# Designing a nanobody against a sterol-binding protein

The target is a sterol-binding protein from Phenylobacterium.

Target sequence: MDGLTELTDKVRAHFSAGGASLDHSIRLDLRGEGVIRVEGATVSNAPDPADLVISVSRKDLEALAQGKLNPMTAAITGRLKVSDMGLAMSLMPQVKALLEARTGEA

Starting nanobody, numbered sequentially along the chain: EVQLVESGGGVVQPGRSLRLSCAASGFTFSSYAMHWVRQAPGKGLEWIGNIDSDGITYYNPSLKSLVTISRDDSTNTLYLQMNSLRAEDTAIYYCARFDTRTFTLDYWGKGTLVTVSS

The two are predicted to dock like this:
């Protein structure tokens, strides 16, 4: 099934629930399943440029959401590929919130 | 062939400072962002920080006041200065090179052990 719309809606709900607006644009690439791009509080599926591009498999995204995989460790070992590791690490709380935005997932 | 060799580890008393070195060869060191990562016994990898080719640094927020990363491109050497060492800083310390083509740390040294103990 196509889960991109459901994931995007969960990310949108997270940021609309009063989550902090991002200081940078971040694009989450789901390796063949599309993208989720966040700029400020705006969430879209367009593959537009972003300050930080994060690529992750669907399996590893699930592990991150369940707390079974640490985002910092995943970036270090290459399971979470990042276009700028220094920026990603400096923004790690925001990156973690984006990766774990599965509130309401059963 | 790319090689990274860490040195400067050893046994140190709590509260002391230590500087680690990473000697690089086999690539144009000045063109690469370089990272420090550590692993305490039985624990996962912890990112310490990096320095890019322009000398811009980023640090793990939990370590920011305790560490300083610098580089000397004339000697192909990366440095990690650690201050006010605690027992929890006991770890193997690795240097690693960031590859912008793959967005990963592609080459790692073998590490240098730092033991903080009375």
């Amino acid at each position: 099934m196509d889960g991109l719309t459901e994931l995007t809606d969960k990310v949108r709900a997270h940021f609309s629930a009063g989550g902090a607006s991002l200081d940078h644009s971040i694009r989450l690439d789901l390796r063949g399943e599309g993208v989720i791009r966040v700029e400020g509080a705006t969430v879209s599926n367009a593959p537009d440029p972003a300050d930080l591009v994060i690529s992750v498999s669907r399996k590893d995204l699930e592990a991150l959401a369940q707390g079974k995989l640490n985002p910092m460790t995943a970036a270090i070992t290459g399971r979470l590929k990042v276009s700028d590791m220094g920026l990603a690490m400096s923004l790690m709380p925001q990156v973690k919130a984006l990766l774990e935005a599965r509130t309401g997932e059963a | 062939e790319v090689q990274l060799v860490e040195s400067g580890g050893g046994v140190v008393q709590p509260g002391r400072s230590l500087r680690l070195s990473c000697a690089a060869s086999g690539f144009t060191f000045s063109s690469y962002a370089m990272h420090w990562v550590r692993q305490a016994p039985g624990k996962g990898l912890e990112w310490i920080g990096n320095i890019d080719s322009d000398g811009i640094t980023y640090y793990n927020p939990s370590l920011k006041s305790l560490v300083t990363i610098s580089r000397d491109d004339s000697t192909n050497t990366l440095y990690l200065q650690m201050n006010s060492l605690r027992a929890e800083d006991t770890a193997i310390y690795y240097c690693a090179r960031f590859d912008t083509r793959t967005f990963t740390l592609d080459y790692w040294g073998k590490g240098t052990l730092v033991t903080v103990s009375s």

All structures and binding changes described here are computed predictions, and none has been measured.

## Mutant 1: Thr102Leu + Leu105Ile

Q: In the binder's CDR3 loop, Thr102 grazes target Lys81 and Leu105 rests against target Ile76. True or false: Thr102Leu + Leu105Ile is predicted to bind less tightly than the starting design.

A: True, predicted binding is weaker, and the starting design remains the parent sequence. The mutant has no reliable modelled position on the target, and neither substitution can be blamed alone.

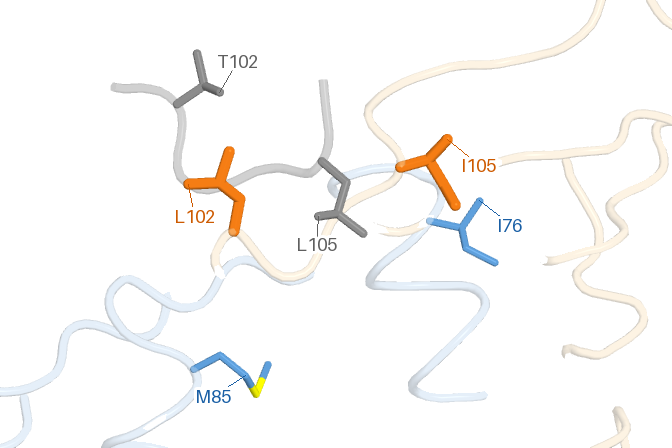
Thr102Leu + Leu105Ile near target Ile76 and Met85, with old side chains gray, new ones orange and target residues blue. In every panel, a dashed line is a polar contact in that particular model; the discussion ignores those that don't recur across predictions.

## Mutant 2: Phe103Ile

Q: Binder Phe103, in CDR3, lies along the target loop of Lys81, Val82 and Ser83. Would Phe103Ile make the binder better?

A: Probably not; it looks worse, and its placement is uncertain. Isoleucine is still hydrophobic, but it is shorter and branches next to the backbone, which may prevent it from lying along the loop.

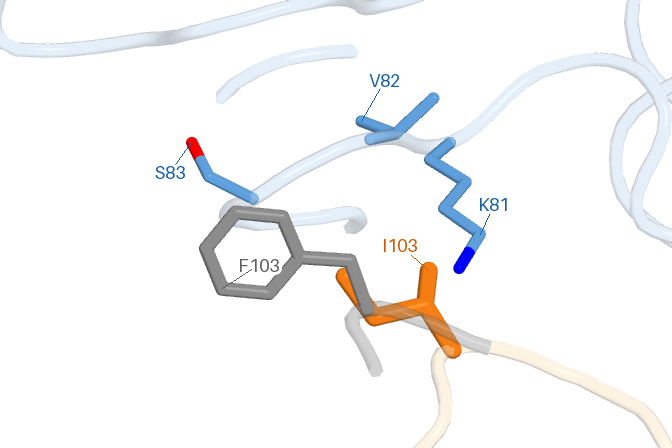
Phe103Ile beside target Lys81, Val82 and Ser83.

## Mutant 3: His35Met

Q: Binder His35, in CDR1, touches Met85 on a target helix. What's the likely effect of His35Met?

A: Likely a loss in binding, with no dependable picture of the new contacts. Pairing two methionines sounds reasonable, but a flexible chain may be a poor replacement for a flat, polar ring.

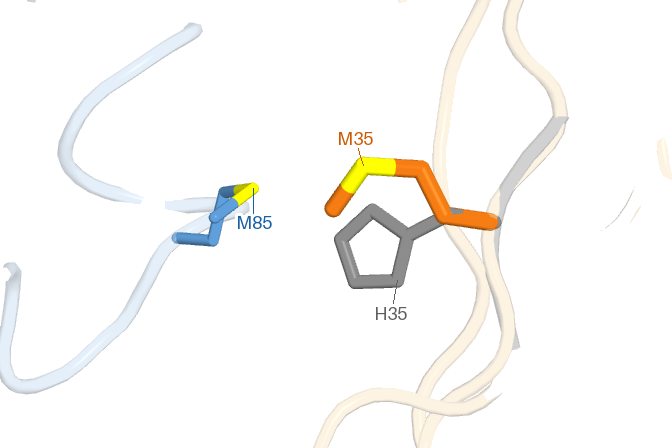
His35Met, overlaid on the parent's pose, with target Met85.

## Mutant 4: Asn50Thr

Q: Binder Asn50, in CDR2, just reaches target Gly86. True or false: the Asn50Thr mutant is expected to bind less tightly than the parent sequence.

A: True, it is expected to bind less tightly. The complex is too uncertain to show why, though threonine's branch near the backbone could be an awkward fit here.

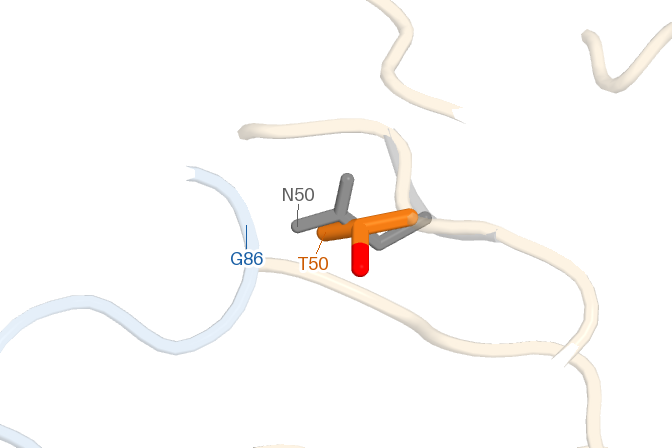
Asn50Thr, overlaid on the parent's pose, with target Gly86.

## Mutant 5: His35Leu

Q: The binder's His35 ring sits against target Met85. Would His35Leu make the binder better?

A: Probably not; it looks worse, and no clear binding arrangement emerges. Leucine, like methionine, is nonpolar, so hydrophobic character alone seems insufficient at this position.

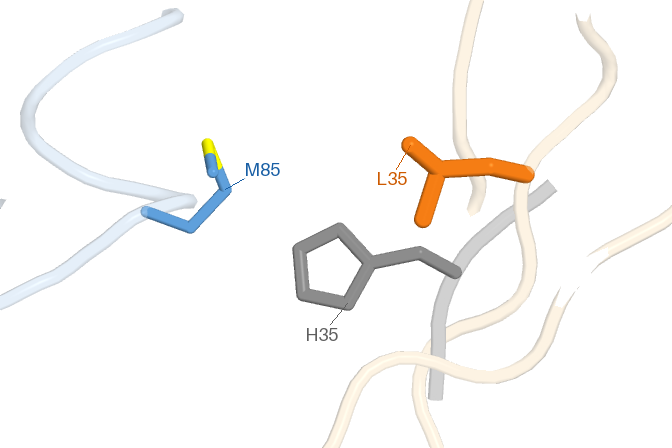
His35Leu next to target Met85.

## Mutant 6: Phe98Gly

Q: Binder Phe98, near the start of CDR3, also presses on target Met85. What's the likely effect of Phe98Gly?

A: Likely a loss in binding, and the mutant cannot be placed with confidence. Glycine removes the side chain and frees the backbone, so both packing and loop shape may suffer.

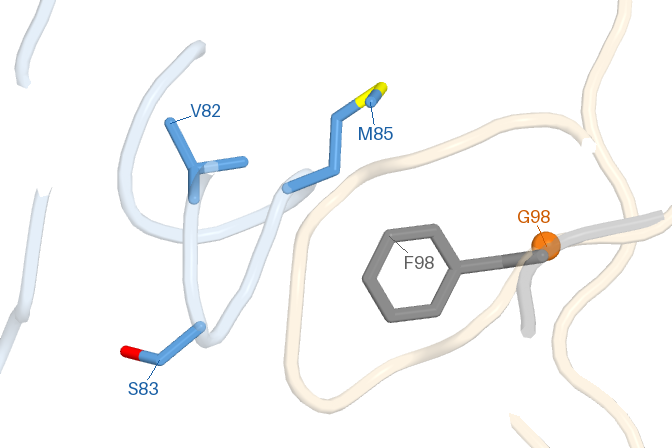
Phe98Gly, overlaid on the parent's pose, with target Val82, Ser83 and Met85.

## Mutant 7: Tyr58Ile

Q: Binder Tyr58, in CDR2, covers Gly86 and Ser90 on a target helix. True or false: Tyr58Ile weakens predicted binding.

A: True, it is predicted to bind less tightly, and its contacts are unresolved. Small residues such as glycine and serine leave a shallow helix surface, which may suit a broad ring better than a branched chain.

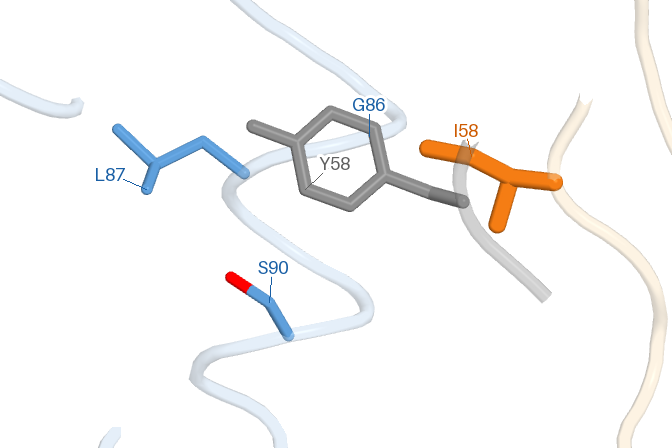
Tyr58Ile near target Gly86, Leu87 and Ser90.

## Mutant 8: Phe98Ala

Q: Binder Phe98 meets target Met85 with a bulky aromatic side chain. Would Phe98Ala make the binder better?

A: Probably not; it looks worse, with no trustworthy model of the complex. Alanine restrains the backbone more than glycine does, so the missing ring is the likelier cause of both losses.

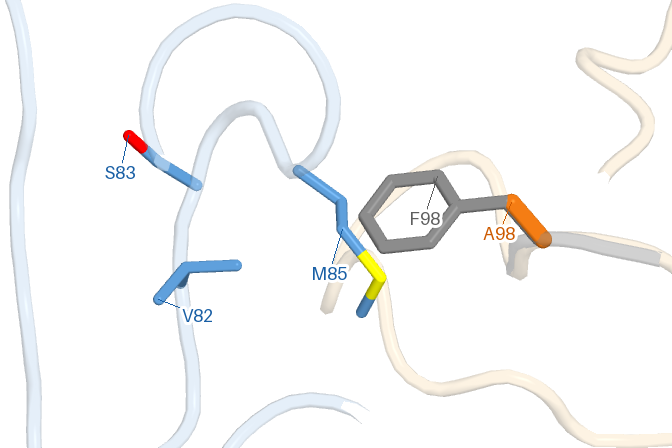
Phe98Ala, overlaid on the parent's pose, with target Val82, Ser83 and Met85.

## Mutant 9: Tyr58Leu

Q: Binder Tyr58 lies over target Gly86 and Ser90. What's the likely effect of Tyr58Leu?

A: Likely a loss in binding, and the placement is again doubtful. Leucine and isoleucine branch at different points yet both fall short, suggesting that tyrosine's ring, reach or hydroxyl matters.

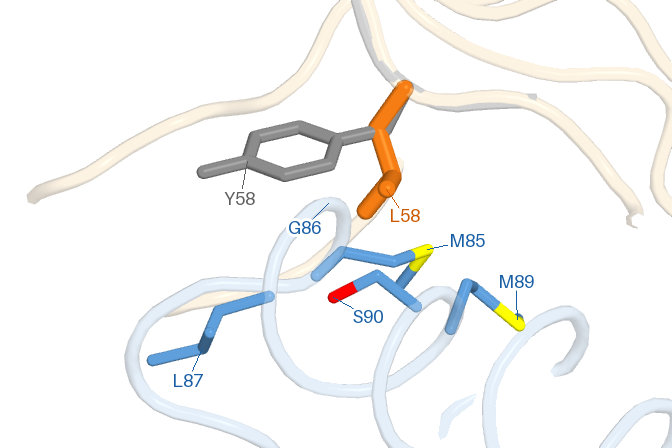
Tyr58Leu, overlaid on the parent's pose, with target Met85, Gly86, Leu87, Met89 and Ser90.

## Mutant 10: Phe103Met

Q: Binder Phe103 contacts target Lys81, Val82 and Ser83. True or false: the Phe103Met mutant is predicted to bind less tightly than the parent sequence.

A: False; it is predicted to bind more tightly and becomes the parent sequence. Met103 keeps the same partners, while binder Tyr58 gains a contact with target Leu87. A long, unbranched chain may follow the target loop more easily than either phenylalanine or isoleucine.

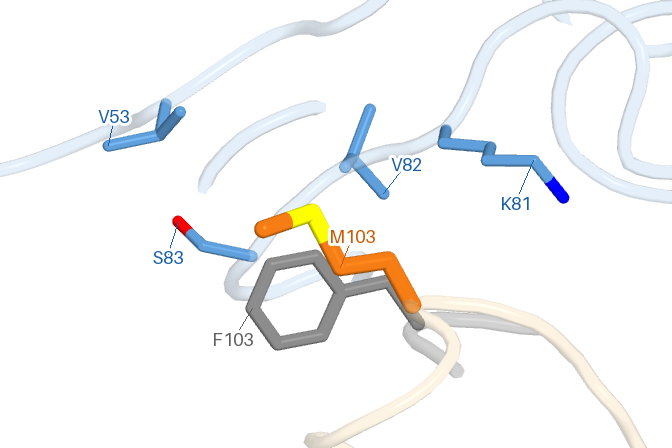
Phe103Met with target Val53, Lys81, Val82 and Ser83.

## Mutant 11: Phe98Tyr

Q: In this parent sequence, binder Phe98 touches target Val82, Ser83 and Met85. Would Phe98Tyr make the binder better?

A: Probably not; it looks about unchanged, so phenylalanine stays. Tyr98 still meets target Met85 and forms hydrogen bonds to the backbone of target Val82 and Ser83. Those bonds may only repay the cost of taking the hydroxyl out of water.

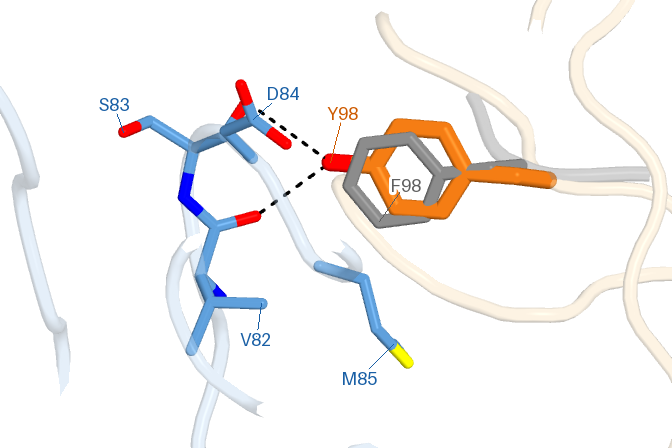
Phe98Tyr with target Val82, Ser83, Asp84 and Met85.

## Mutant 12: Ala33Ser

Q: Binder Ala33, in CDR1, makes no consistent contact with the target. What's the likely effect of Ala33Ser?

A: Likely a gain in binding, and the substitution joins the parent sequence. Ser33 has no steady target partner either, so the contacts do not explain the result. Its hydroxyl might help organize the binder's own loops.

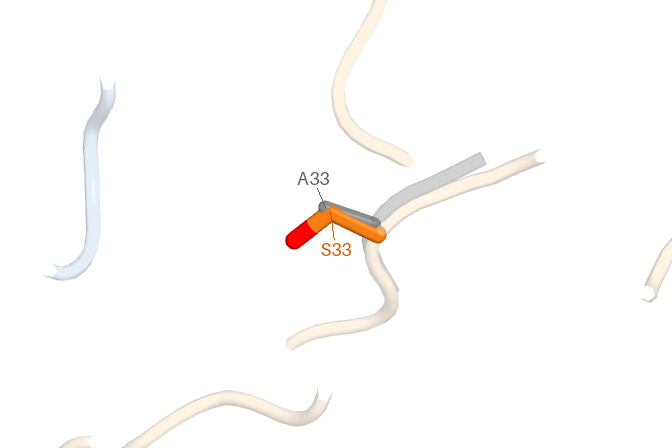
Ala33Ser, with no target residue close enough to be drawn.

## Mutant 13: His35Val

Q: Binder His35 still leans on target Met85. True or false: the His35Val mutant is expected to bind less tightly than the parent sequence.

A: True, predicted binding drops. Val35 scarcely reaches target Met85, binder Trp47 loses target Gly86, and binder Tyr58 loses target Ser90. With methionine, leucine and valine all faring worse, histidine's shape or polarity appears to support this part of the interface.

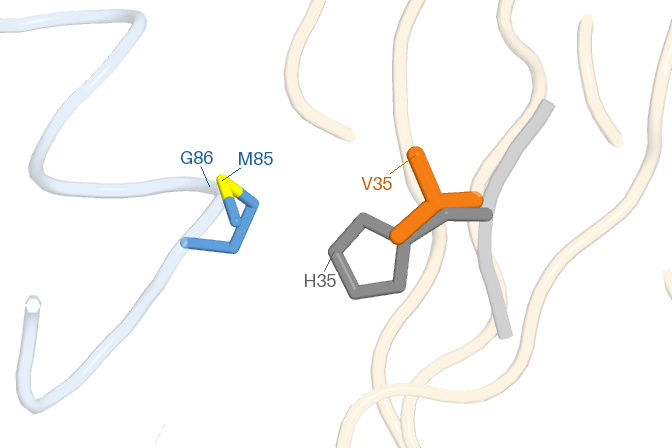
His35Val near target Met85 and Gly86.

## Mutant 14: Asp52Lys + Thr104Tyr

Q: Binder Asp52, in CDR2, has no steady target partner, while Thr104, in CDR3, touches target Lys81. Would Asp52Lys + Thr104Tyr make the binder better?

A: Probably, yes, and both substitutions enter the parent sequence. Lys52 forms a salt bridge with target Asp84, and Tyr104 rests on target Gly78. Replacing a negative charge with a positive one near an aspartate is a plausible benefit, but the paired change cannot show which substitution is responsible.

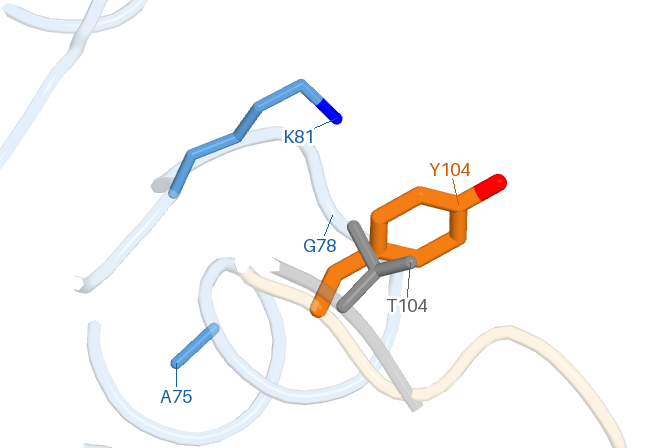
Thr104Tyr with target Ala75, Gly78 and Lys81.

## Mutant 15: Phe98Gly

Q: Binder Phe98 spans target Val82, Ser83 and Met85. What's the likely effect of Phe98Gly in the present parent sequence?

A: Likely a large loss in binding. Gly98 holds no lasting contact with the target, and binder Tyr58 parts from target Ser90, although binder Tyr104 picks up target Lys81. The substitutions adopted elsewhere apparently cannot make up for the missing ring.

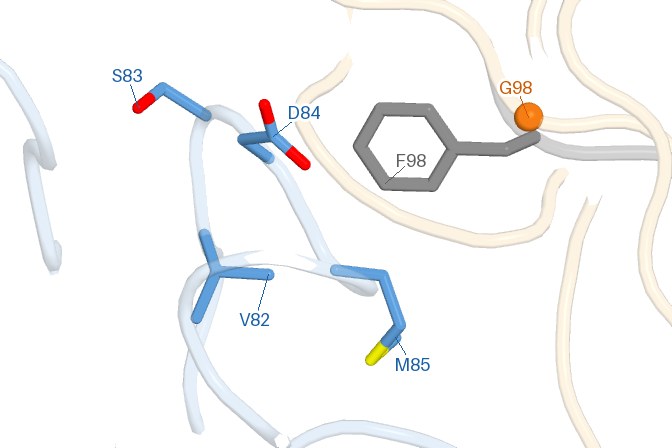
Phe98Gly with target Val82, Ser83, Asp84 and Met85.

## Mutant 16: Phe98Leu

Q: Binder Phe98 reaches both the target loop, at Val82 and Ser83, and the adjoining helix, at Met85. True or false: Phe98Leu weakens predicted binding.

A: True, and by a wide margin. Leu98 retains only target Met85. Binder Met103 loses its packing against target Lys81 and Val82, along with a backbone hydrogen bond to that valine. New contacts from binder Pro61 to target Ser90 and binder Tyr104 to target Thr77 do not compensate. Since only tyrosine has matched phenylalanine here, an aromatic ring probably helps seat CDR3 against the target loop.

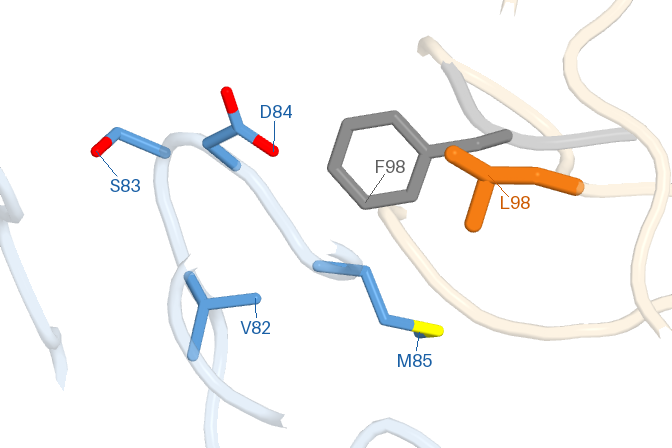
Phe98Leu with target Val82, Ser83, Asp84 and Met85.

## Mutant 17: Asn50Ser

Q: Binder Asn50 only brushes target Gly86. Would Asn50Ser make the binder better?

A: Probably not; it looks much the same, and asparagine stays. Ser50 makes a similarly faint contact, and binder Tyr104 adds one with target Thr77. This small polar side chain seems to fit about as well as the original.

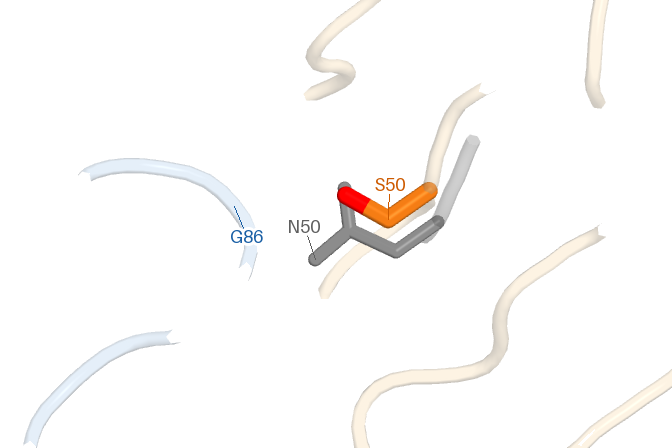
Asn50Ser beside target Gly86.

## Mutant 18: Asn50Leu

Q: Binder Asn50 is polar and sits at the edge of contact with target Gly86. What's the likely effect of Asn50Leu?

A: Likely a loss in binding. Leu50 reaches target Met85, but binder Trp47 loses target Gly86, and binder Tyr58 loses target Leu87 and Ser90. Added nonpolar bulk may unsettle these aromatic neighbours, which could also explain why threonine fares worse while serine is tolerated.

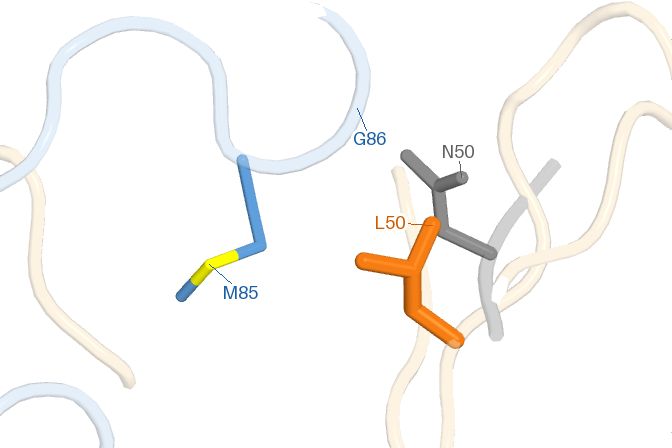
Asn50Leu near target Met85 and Gly86.

## Mutant 19: Tyr104Gly

Q: Binder Tyr104 lies against target Gly78. True or false: the Tyr104Gly mutant is predicted to bind less tightly than the parent sequence.

A: False; it is predicted to bind more tightly, and the substitution is kept. Gly104 has no persistent target contact, so direct packing does not explain the gain. Glycine may let CDR3 bend more comfortably between binder Met103 and Leu105. The result also hints that Lys52 was the useful half of mutant 14, though it is never tested alone.

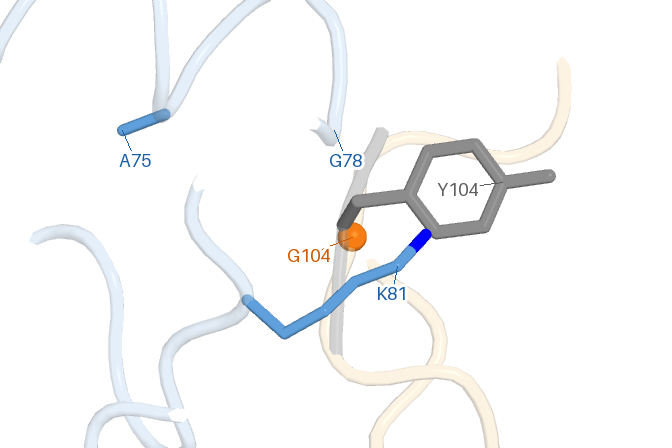
Tyr104Gly with target Ala75, Gly78 and Lys81.

## The final design

The best design carries Ala33Ser + Asp52Lys + Phe103Met + Thr104Gly relative to the start. Its predicted binding is far better than that of the starting nanobody, and its interface is modelled with moderate confidence.

Final sequence: EVQLVESGGGVVQPGRSLRLSCAASGFTFSSYSMHWVRQAPGKGLEWIGNIKSDGITYYNPSLKSLVTISRDDSTNTLYLQMNSLRAEDTAIYYCARFDTRTMGLDYWGKGTLVTVSS

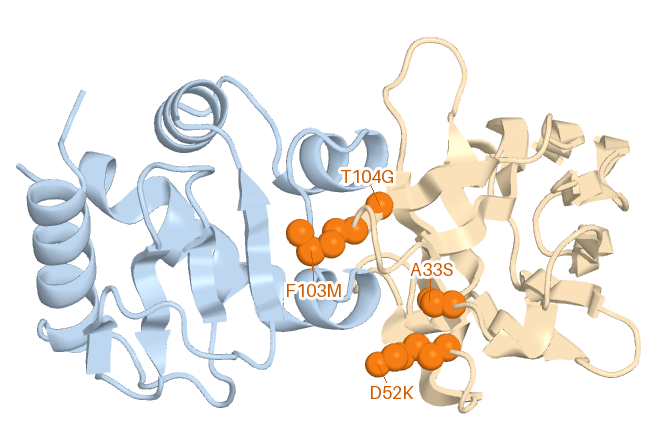
The whole final complex, with the target pale blue, the binder pale orange and side chains that differ from the start as orange spheres.

## What this target wants from a binder

The predictions favor a largely hydrophobic surface built around target Ile76 and Met85. Binder Val37, Leu45, Trp47 and Trp108, all in the framework, join Leu105 of CDR3 around target Ile76, although no mutant tests those framework positions. Target Met85 is met by binder His35, Trp47, Phe98 and Leu105.

On the binder, the favored side chains are an aromatic ring at 98, histidine at 35, and tyrosine at 58, where it covers target Gly86, Leu87 and Ser90. Flexible methionine does best at 103, lying along target Lys81 to Ser83 with a backbone hydrogen bond to target Val82. Lysine at 52 complements target Asp84, though its separate contribution is inferred. Serine at 33 and glycine at 104 are favored without steady target contacts, perhaps through loop shape.

The predictions argue against replacing the binder's rings at 35, 58 or 98 with aliphatic side chains, and against glycine at 98 or isoleucine at 103. At position 50 they favor asparagine or serine over threonine or leucine. An added contact or hydrogen bond does not guarantee better predicted binding, so each substitution is best judged together with what its neighbours keep or lose.